An arginine just beyond a Pro-Gly-Ala stretch is the most distinctive residue of this site, sitting on a target loop where side chains from two binder helices converge. The target is UPF0235 protein E3J72_14100 from a Planctomycetota bacterium, possibly a single domain of it, and the binder is a helical minibinder of 88 residues. All structures here are predicted, and every binding outcome is computed from their interfaces rather than measured.

Target sequence: MLEIRDSGRGIIIPVRATPGARRNAVLGLHGGRLKISVCAAPEGGKANKAVAGVLAKALRVRRSQVKLVTGETNRNKTFRVTGLTRDEIEARLNSL

Starting binder: GEEEEYEEEENERFYRRNFHYPRMARRMLRRGYSFEETARRLIREASSKYMARWIYNVVEALNEGDEDLIASLDEFEEEEREEEEEYY

In silico complex, binder last:
Amino acid sequence: MLEIRDSGRGIIIPVRATPGARRNAVLGLHGGRLKISVCAAPEGGKANKAVAGVLAKALRVRRSQVKLVTGETNRNKTFRVTGLTRDEIEARLNSL
Amino acid sequence: GEEEEYEEEENERFYRRNFHYPRMARRMLRRGYSFEETARRLIREASSKYMARWIYNVVEALNEGDEDLIASLDEFEEEEREEEEEYY
Repeated sequence: MLEIRDSGRGIIIPVRATPGARRNAVLGLHGGRLKISVCAAPEGGKANKAVAGVLAKALRVRRSQVKLVTGETNRNKTFRVTGLTRDEIEARLNSL
Repeated sequence: GEEEEYEEEENERFYRRNFHYPRMARRMLRRGYSFEETARRLIREASSKYMARWIYNVVEALNEGDEDLIASLDEFEEEEREEEEEYY
């Protein structure tokens, strides 16, 4: 069960990133976190941008609606998503 | 578009250039090296603090038995084998 939270300024989605993969993709759930694979060079925040991009695409929102909140260097990350309700986020992620 | 294709090519180039890290990490872990020993040994070759962190996280994922990462490695190695057969 994905442990999403309403922060009052958007919905917080917990992510666990898998580096070293060949593709950027949503892989499912792992320990209450959304598992996302990334294939991006780590420099310049490219990996975090790739994760945010995968999440935005999966939720069908603009990239500007997804912001990294915690975990800049950690595989366990949280992202804030604006413009969707909790129910909408759950529905869109379950339809993947 | 063109931006998405460029990113895919850049990612593929990065992956091929750095595939030896996950490949060696898996080999070392299979031989009984601990997570810490494996990460420390591979990080010595890292070109930057960002690459060192990336290597650490890759070794961690392999040590956890991440099935998706393992499948990705297997897929790439099979592709390499097929490319070699086509050449010869």

In the starting model, the binder's helix 1 lies against target Cys39 to Pro42 and reaches the loop arginine, Arg22. Helix 3 covers target Pro19, Gly20, Pro42 and Arg75, while helix 4 runs along target Gly20 to Arg23. Each variant is made from the running best and compared with it.

The first variant is N11Q, in helix 1, where the binder's Asn11 packs against target Cys39 and hydrogen-bonds to its backbone. Introducing N11Q raises the predicted affinity for the target. Gln11 stays against Cys39 but bonds to target Asn24 instead, suggesting that the extra methylene lets the amide reach a better partner. The substitution is carried forward.

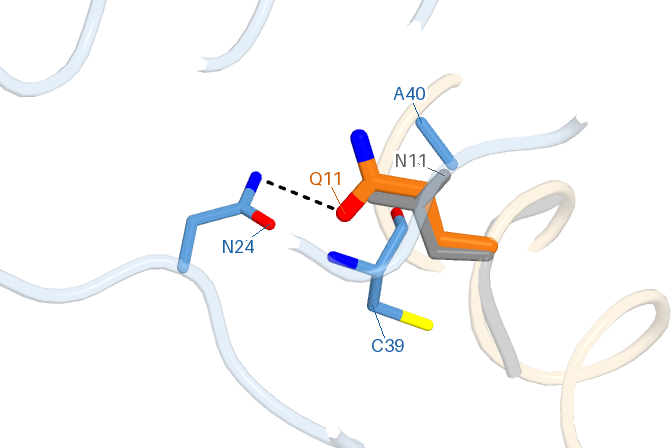
N11Q beside target Asn24, Cys39 and Ala40, with the old side chain in gray, the new one in orange and the target's residues in blue. These views use one predicted model apiece and draw its polar contacts as dashes; the discussion ignores those that don't recur across predictions.

Q11T/E60D alters that glutamine together with Glu60 of helix 3, which forms salt bridges with target Arg16 and Arg75. Predicted affinity after this pair stands far below that of the running best. Thr11 still touches Cys39 but loses the bond to Asn24, whereas Asp60 retains its salt bridges and packs against Arg75. The shorter reach at position 11 is a plausible cause, although neither substitution is tested alone.

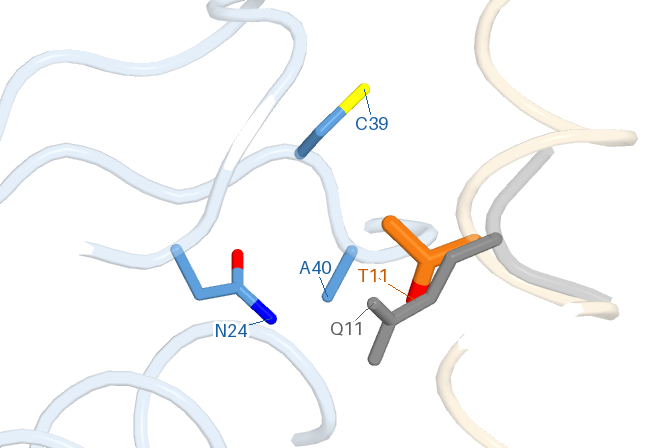
Q11T with target Asn24, Cys39 and Ala40.

Consider E64S, in helix 3, where the binder's glutamate also pairs with target Arg16 and Arg75. It is predicted to hurt binding severely. Ser64 hardly reaches either arginine, and the binder's Ser72 loses its hydrogen bond to the backbone of target Arg22. A short, neutral side chain probably cannot complement this positive patch.

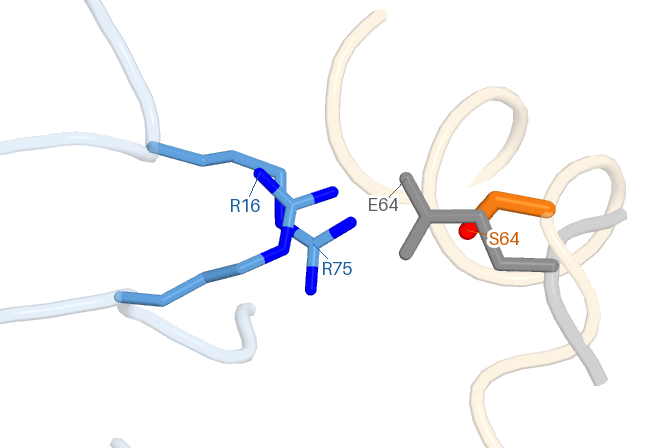
E64S with target Arg16 and Arg75.

R16K concerns the binder's own Arg16, in helix 1, which lies close to the like charge of target Arg22. The substitution lowers the computed affinity. Lys16 makes almost no contact with Arg22, which might be expected to ease repulsion, so the contacts do not explain the loss.

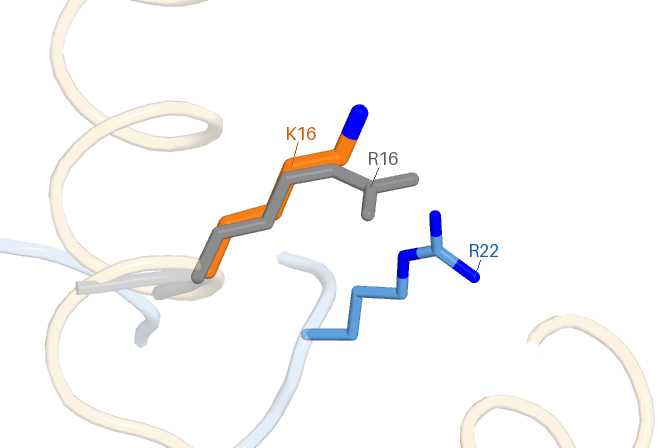
R16K in the binder, near target Arg22.

In R53I/D68E, the outgoing Arg53 of helix 3 rests on target Thr73, and Asp68 of helix 4 touches target Leu27 and pairs with Lys35. Modelled affinity stands above that of the running best. Ile53 remains on Thr73, while Glu68 keeps Leu27 and exchanges Lys35 for target Arg23. The binder's Asn57 gains a hydrogen bond to the Thr73 backbone, and its Asp66 and Ser72 settle against target Thr18 and Ala21, respectively. Removing a positive charge near a basic surface and lengthening an acid could each contribute. Both substitutions are kept.

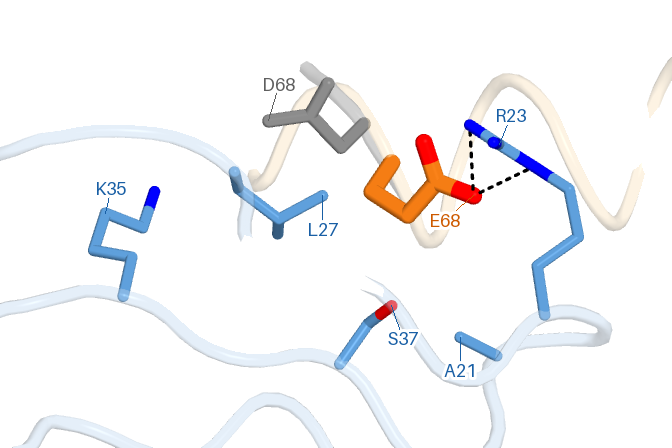
D68E with target Ala21, Arg23, Leu27, Lys35 and Ser37.

Next is E60R/L69A, which replaces the glutamate paired with target Arg16 and Arg75 and the helix 4 leucine lying on target Gly20. It greatly harms predicted binding, and the complex can no longer be modelled with confidence. An arginine facing arginines should be repelled, and alanine would leave space over the glycine, so either change could be responsible.

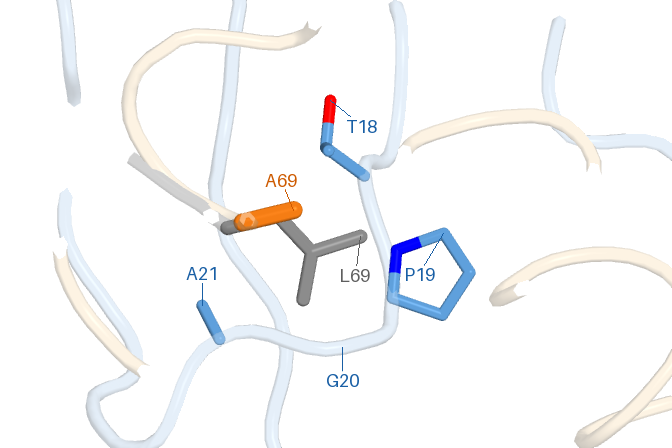
L69A with target Thr18, Pro19, Gly20 and Ala21.

L69E changes only the leucine over target Gly20. Introducing it sharply lowers the predicted affinity. Glu69 packs and hydrogen-bonds with target Thr18 and forms a salt bridge with Arg75, but the Gly20 contact disappears. In helix 1, Gln11 loses its bond to target Asn24, and Phe14 leaves Ala40 and Ala41. Glycine exposes the backbone to close packing, and the new polar contacts apparently cannot replace a nonpolar cover there.

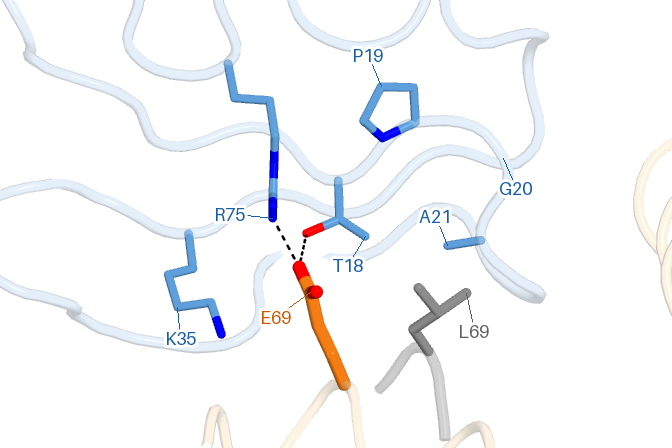
L69E with target Thr18, Pro19, Gly20, Ala21, Lys35 and Arg75.

W54T/E79D shortens Trp54 of helix 3, which spans target Gly20 and Pro42, and Glu79 of helix 4, a partner of target Arg22. The resulting computed affinity is below that of the running best. Asp79 preserves the salt bridge, but Thr54 reaches only Pro42. The binder gains contacts with target Pro19, Arg23 and Gly44 while losing those from Glu10 to Lys46 and from Gln11 to Asn24. Loss of the broad indole ring is the likelier cause, though it is not isolated.

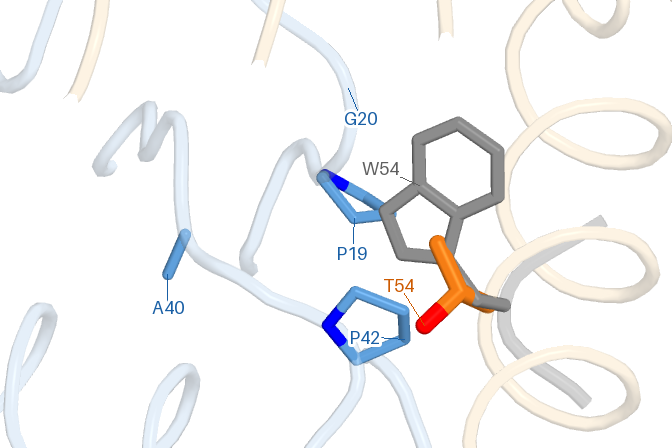
W54T with target Pro19, Gly20, Ala40 and Pro42.

Consider S72D, in helix 4, where the serine touches target Ala21 and Arg22 and hydrogen-bonds to the Arg22 backbone. It leaves predicted binding essentially unchanged. Asp72 keeps the bond and the packing on Arg22, with no salt bridge. The binder's Leu69 gains contact with target Thr18 and Ala21, while Gln11 loses Asn24 and Asp66 loses a salt bridge to Arg75. These shifts may cancel, and the serine stays.

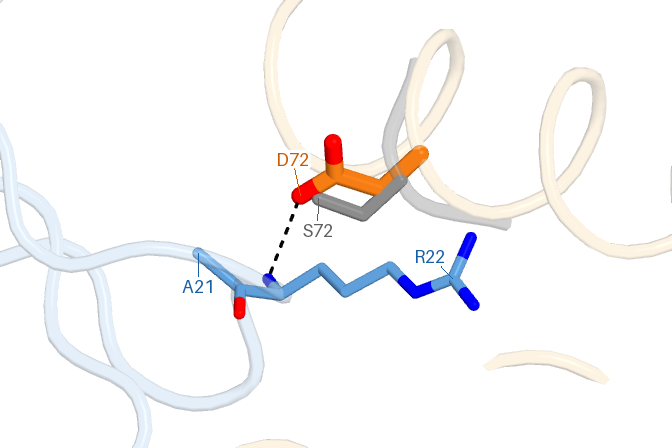
S72D with target Ala21 and Arg22.

F14I replaces a helix 1 ring that lies across target Ala40, Ala41 and Pro42. Introducing it raises the modelled affinity. Ile14 sits on Cys39 and Ala40, and the binder's Gln11 now touches target Arg23 and directs its Asn24 hydrogen bond to the backbone. Binder Glu7 gains a salt bridge with target Lys57, although Glu10 loses Lys46 and Tyr50 leaves Pro42. The compact, branched side chain may let helix 1 seat more favorably. F14I joins the running best.

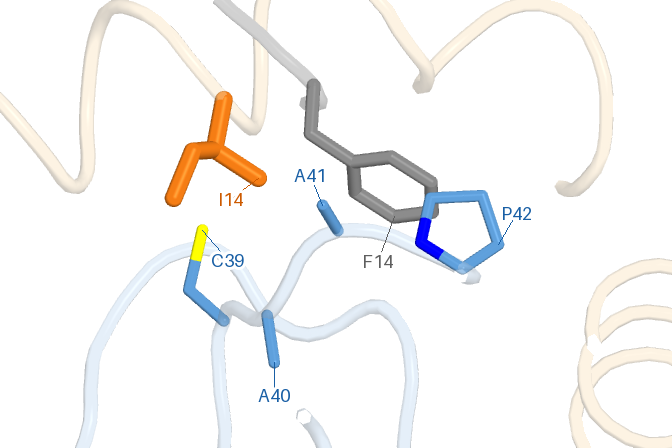
F14I with target Cys39, Ala40, Ala41 and Pro42.

E64D/L69M makes conservative changes to the glutamate paired with target Arg16 and Arg75 and to the leucine on target Gly20. Predicted affinity falls far below that of the running best, and no reliable binding arrangement emerges. Aspartate may lack the reach, or methionine the shape, that the site needs, but the pair cannot separate these possibilities.

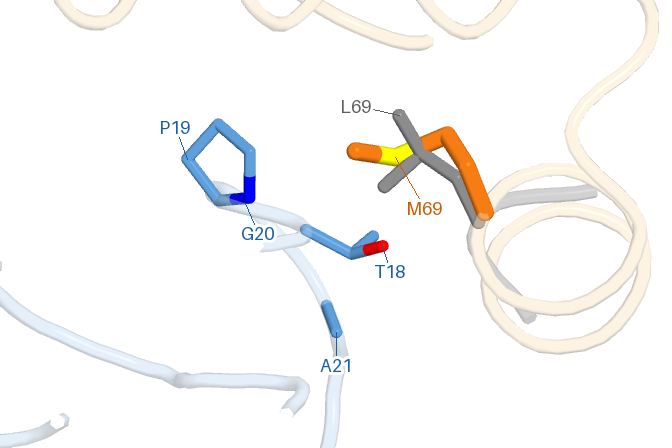
L69M laid onto the earlier design's pose, with target Thr18, Pro19, Gly20 and Ala21.

Next, E68K/L69G alters neighbors in helix 4, with Glu68 contacting target Arg23 and Leu27, and Leu69 covering Gly20. It is predicted to damage binding severely, and the binder's placement becomes uncertain. Lysine would bring a like charge toward Arg23, while glycine would remove the packing side chain and could loosen the helix.

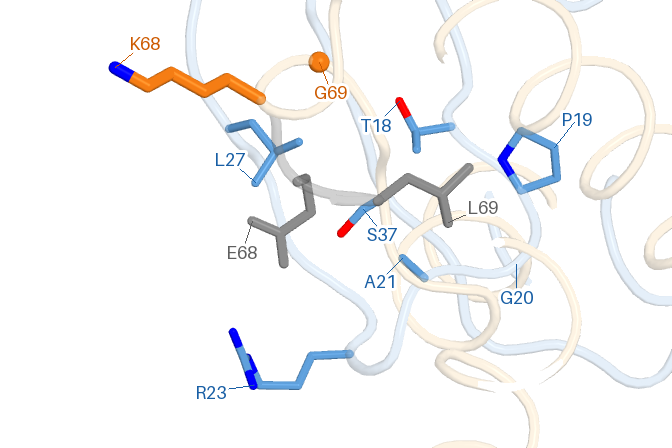
E68K/L69G laid onto the earlier design's pose, with target Thr18 to Ala21, Arg23, Leu27 and Ser37.

E68D/S72N shortens the same partner of target Arg23 and replaces the serine bonded to the Arg22 backbone. Introducing the pair lowers the computed affinity. Asp68 retains Leu27 but loses Arg23, and Asn72 touches Arg22 without the hydrogen bond. The binder's Leu69 also comes off Gly20, although Glu75 gains a salt bridge with Arg22. Helix 4 appears to sit less well on the target loop.

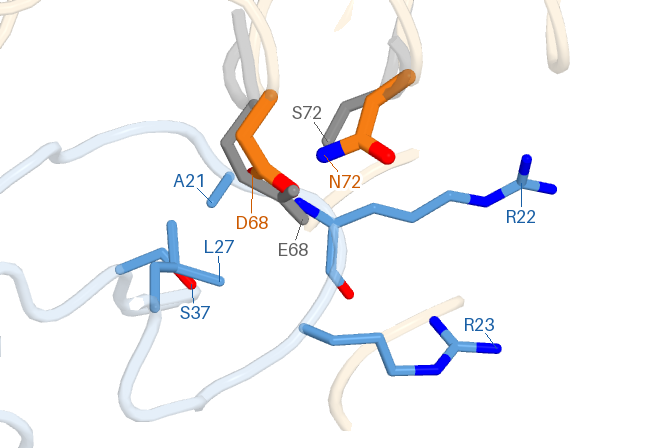
E68D/S72N with target Ala21, Arg22, Arg23, Leu27 and Ser37.

L69N puts an amide of similar size in place of the leucine on target Gly20. Expected affinity stands far below that of the running best, with no dependable model of the complex. Taken with L69E, this suggests that the position needs nonpolar character as well as bulk.

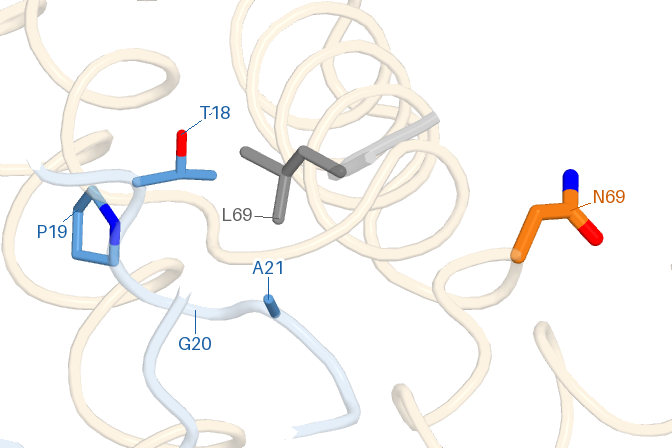
L69N laid onto the earlier design's pose, with target Thr18, Pro19, Gly20 and Ala21.

Consider S72N alone, replacing the serine that contacts target Ala21 and Arg22. It makes no appreciable difference to predicted binding and is not adopted. Asn72 holds the backbone hydrogen bond to Arg22, while the binder's Asn57 gains target Pro19 and Glu75 pairs with Arg22. Serine, aspartate and asparagine can thus all serve here, which points to E68D as the main liability in the earlier pair.

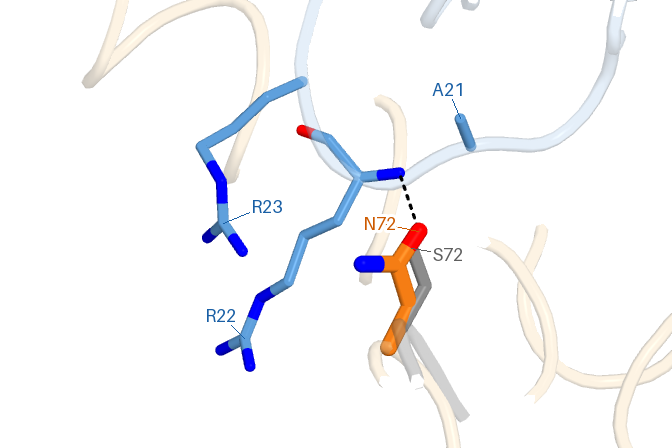
S72N with target Ala21, Arg22 and Arg23.

N18Y/S72N combines that replacement of the Arg22-bound serine with a change to Asn18 of helix 1, which touches target Pro42. Introducing the pair raises the predicted affinity. Tyr18 covers both Ala41 and Pro42, and the contacts seen with S72N alone recur. Since S72N was neutral by itself, the gain most likely comes from the aromatic ring, which covers surface that Phe14 once occupied. Both substitutions are carried forward.

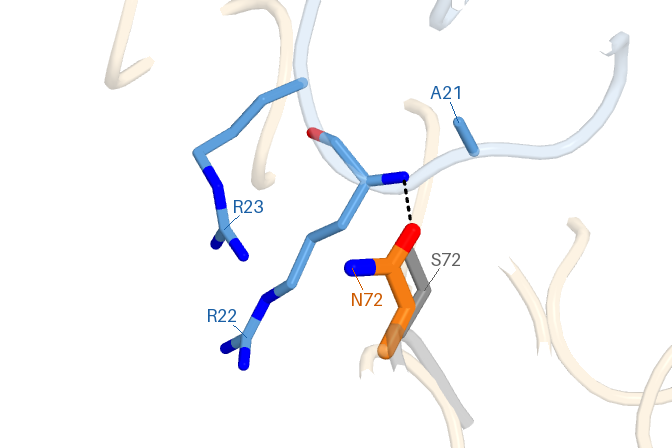
S72N, one substitution of the pair, with target Ala21, Arg22 and Arg23.

A61D/N72D adds acids at Ala61 of helix 3, which only grazes target Arg75, and at Asn72, bonded to the Arg22 backbone. Modelled affinity stands below that of the running best. Asp61 forms salt bridges with target Arg16 and Arg75, and Asp72 keeps the asparagine's contacts. However, the binder's Asn57 and Asp66 lose their hydrogen bonds to target Thr73 and Thr18, respectively. Aspartate was tolerated at position 72 earlier, so Asp61 may be crowding a patch already served by Glu60 and Glu64, although it is not tested alone.

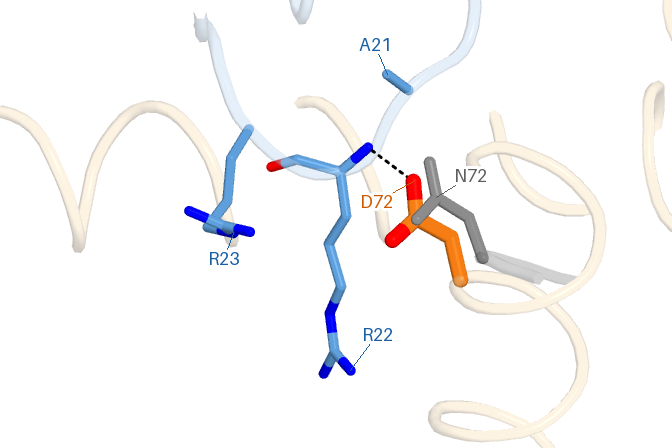
N72D with target Ala21, Arg22 and Arg23.

The best design overall is the one reached with N18Y/S72N, carrying N11Q/F14I/N18Y/R53I/D68E/S72N relative to the start. Its interface is modelled with confidence, and its predicted binding is far better than that of the starting binder.

Final binder: GEEEEYEEEEQERIYRRYFHYPRMARRMLRRGYSFEETARRLIREASSKYMAIWIYNVVEALNEGDEELIANLDEFEEEEREEEEEYY

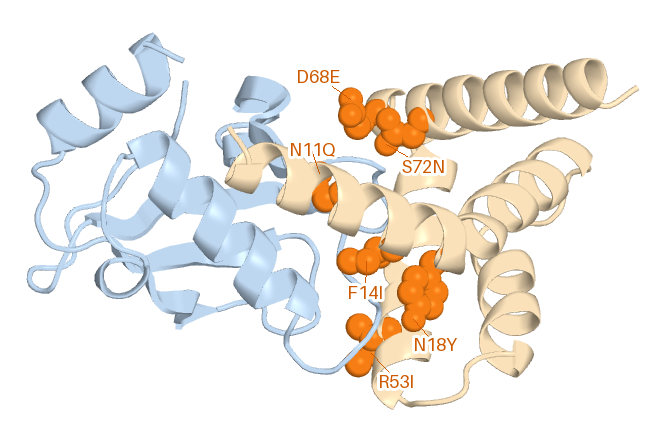
The whole final complex, with the target in pale blue, the binder in pale orange and the side chains that differ from the start as orange spheres.

For this target, the predictions favor nonpolar cover over its small loop residues. Binder Leu69 lies on target Thr18, Gly20 and Ala21, and every variant replacing it fares far worse. Binder Trp54 spans Gly20 and Pro42, while a compact isoleucine at position 14 and a tyrosine at 18 cover target Cys39 to Pro42. Glutamine at binder position 11 reaches target Asn24, and position 72 accepts a small polar side chain that bonds to the Arg22 backbone.

Around that center, the predictions favor acids facing the target's arginines: binder Glu60 and Glu64 at Arg75 and Arg16, and Glu12, Glu75 and Glu79 at Arg22. Glutamate is preferred to aspartate at binder position 68, although it contacts only target Leu27 in the final model. They disfavor polar residues at 69, serine at 64 and lysine at binder position 16, and, on the weaker evidence of paired substitutions, positive charges at 60 or 68, shorter side chains at 11 or 54, and an extra acid at 61. A new salt bridge is not enough to improve predicted binding when it comes at the cost of existing packing or hydrogen bonds.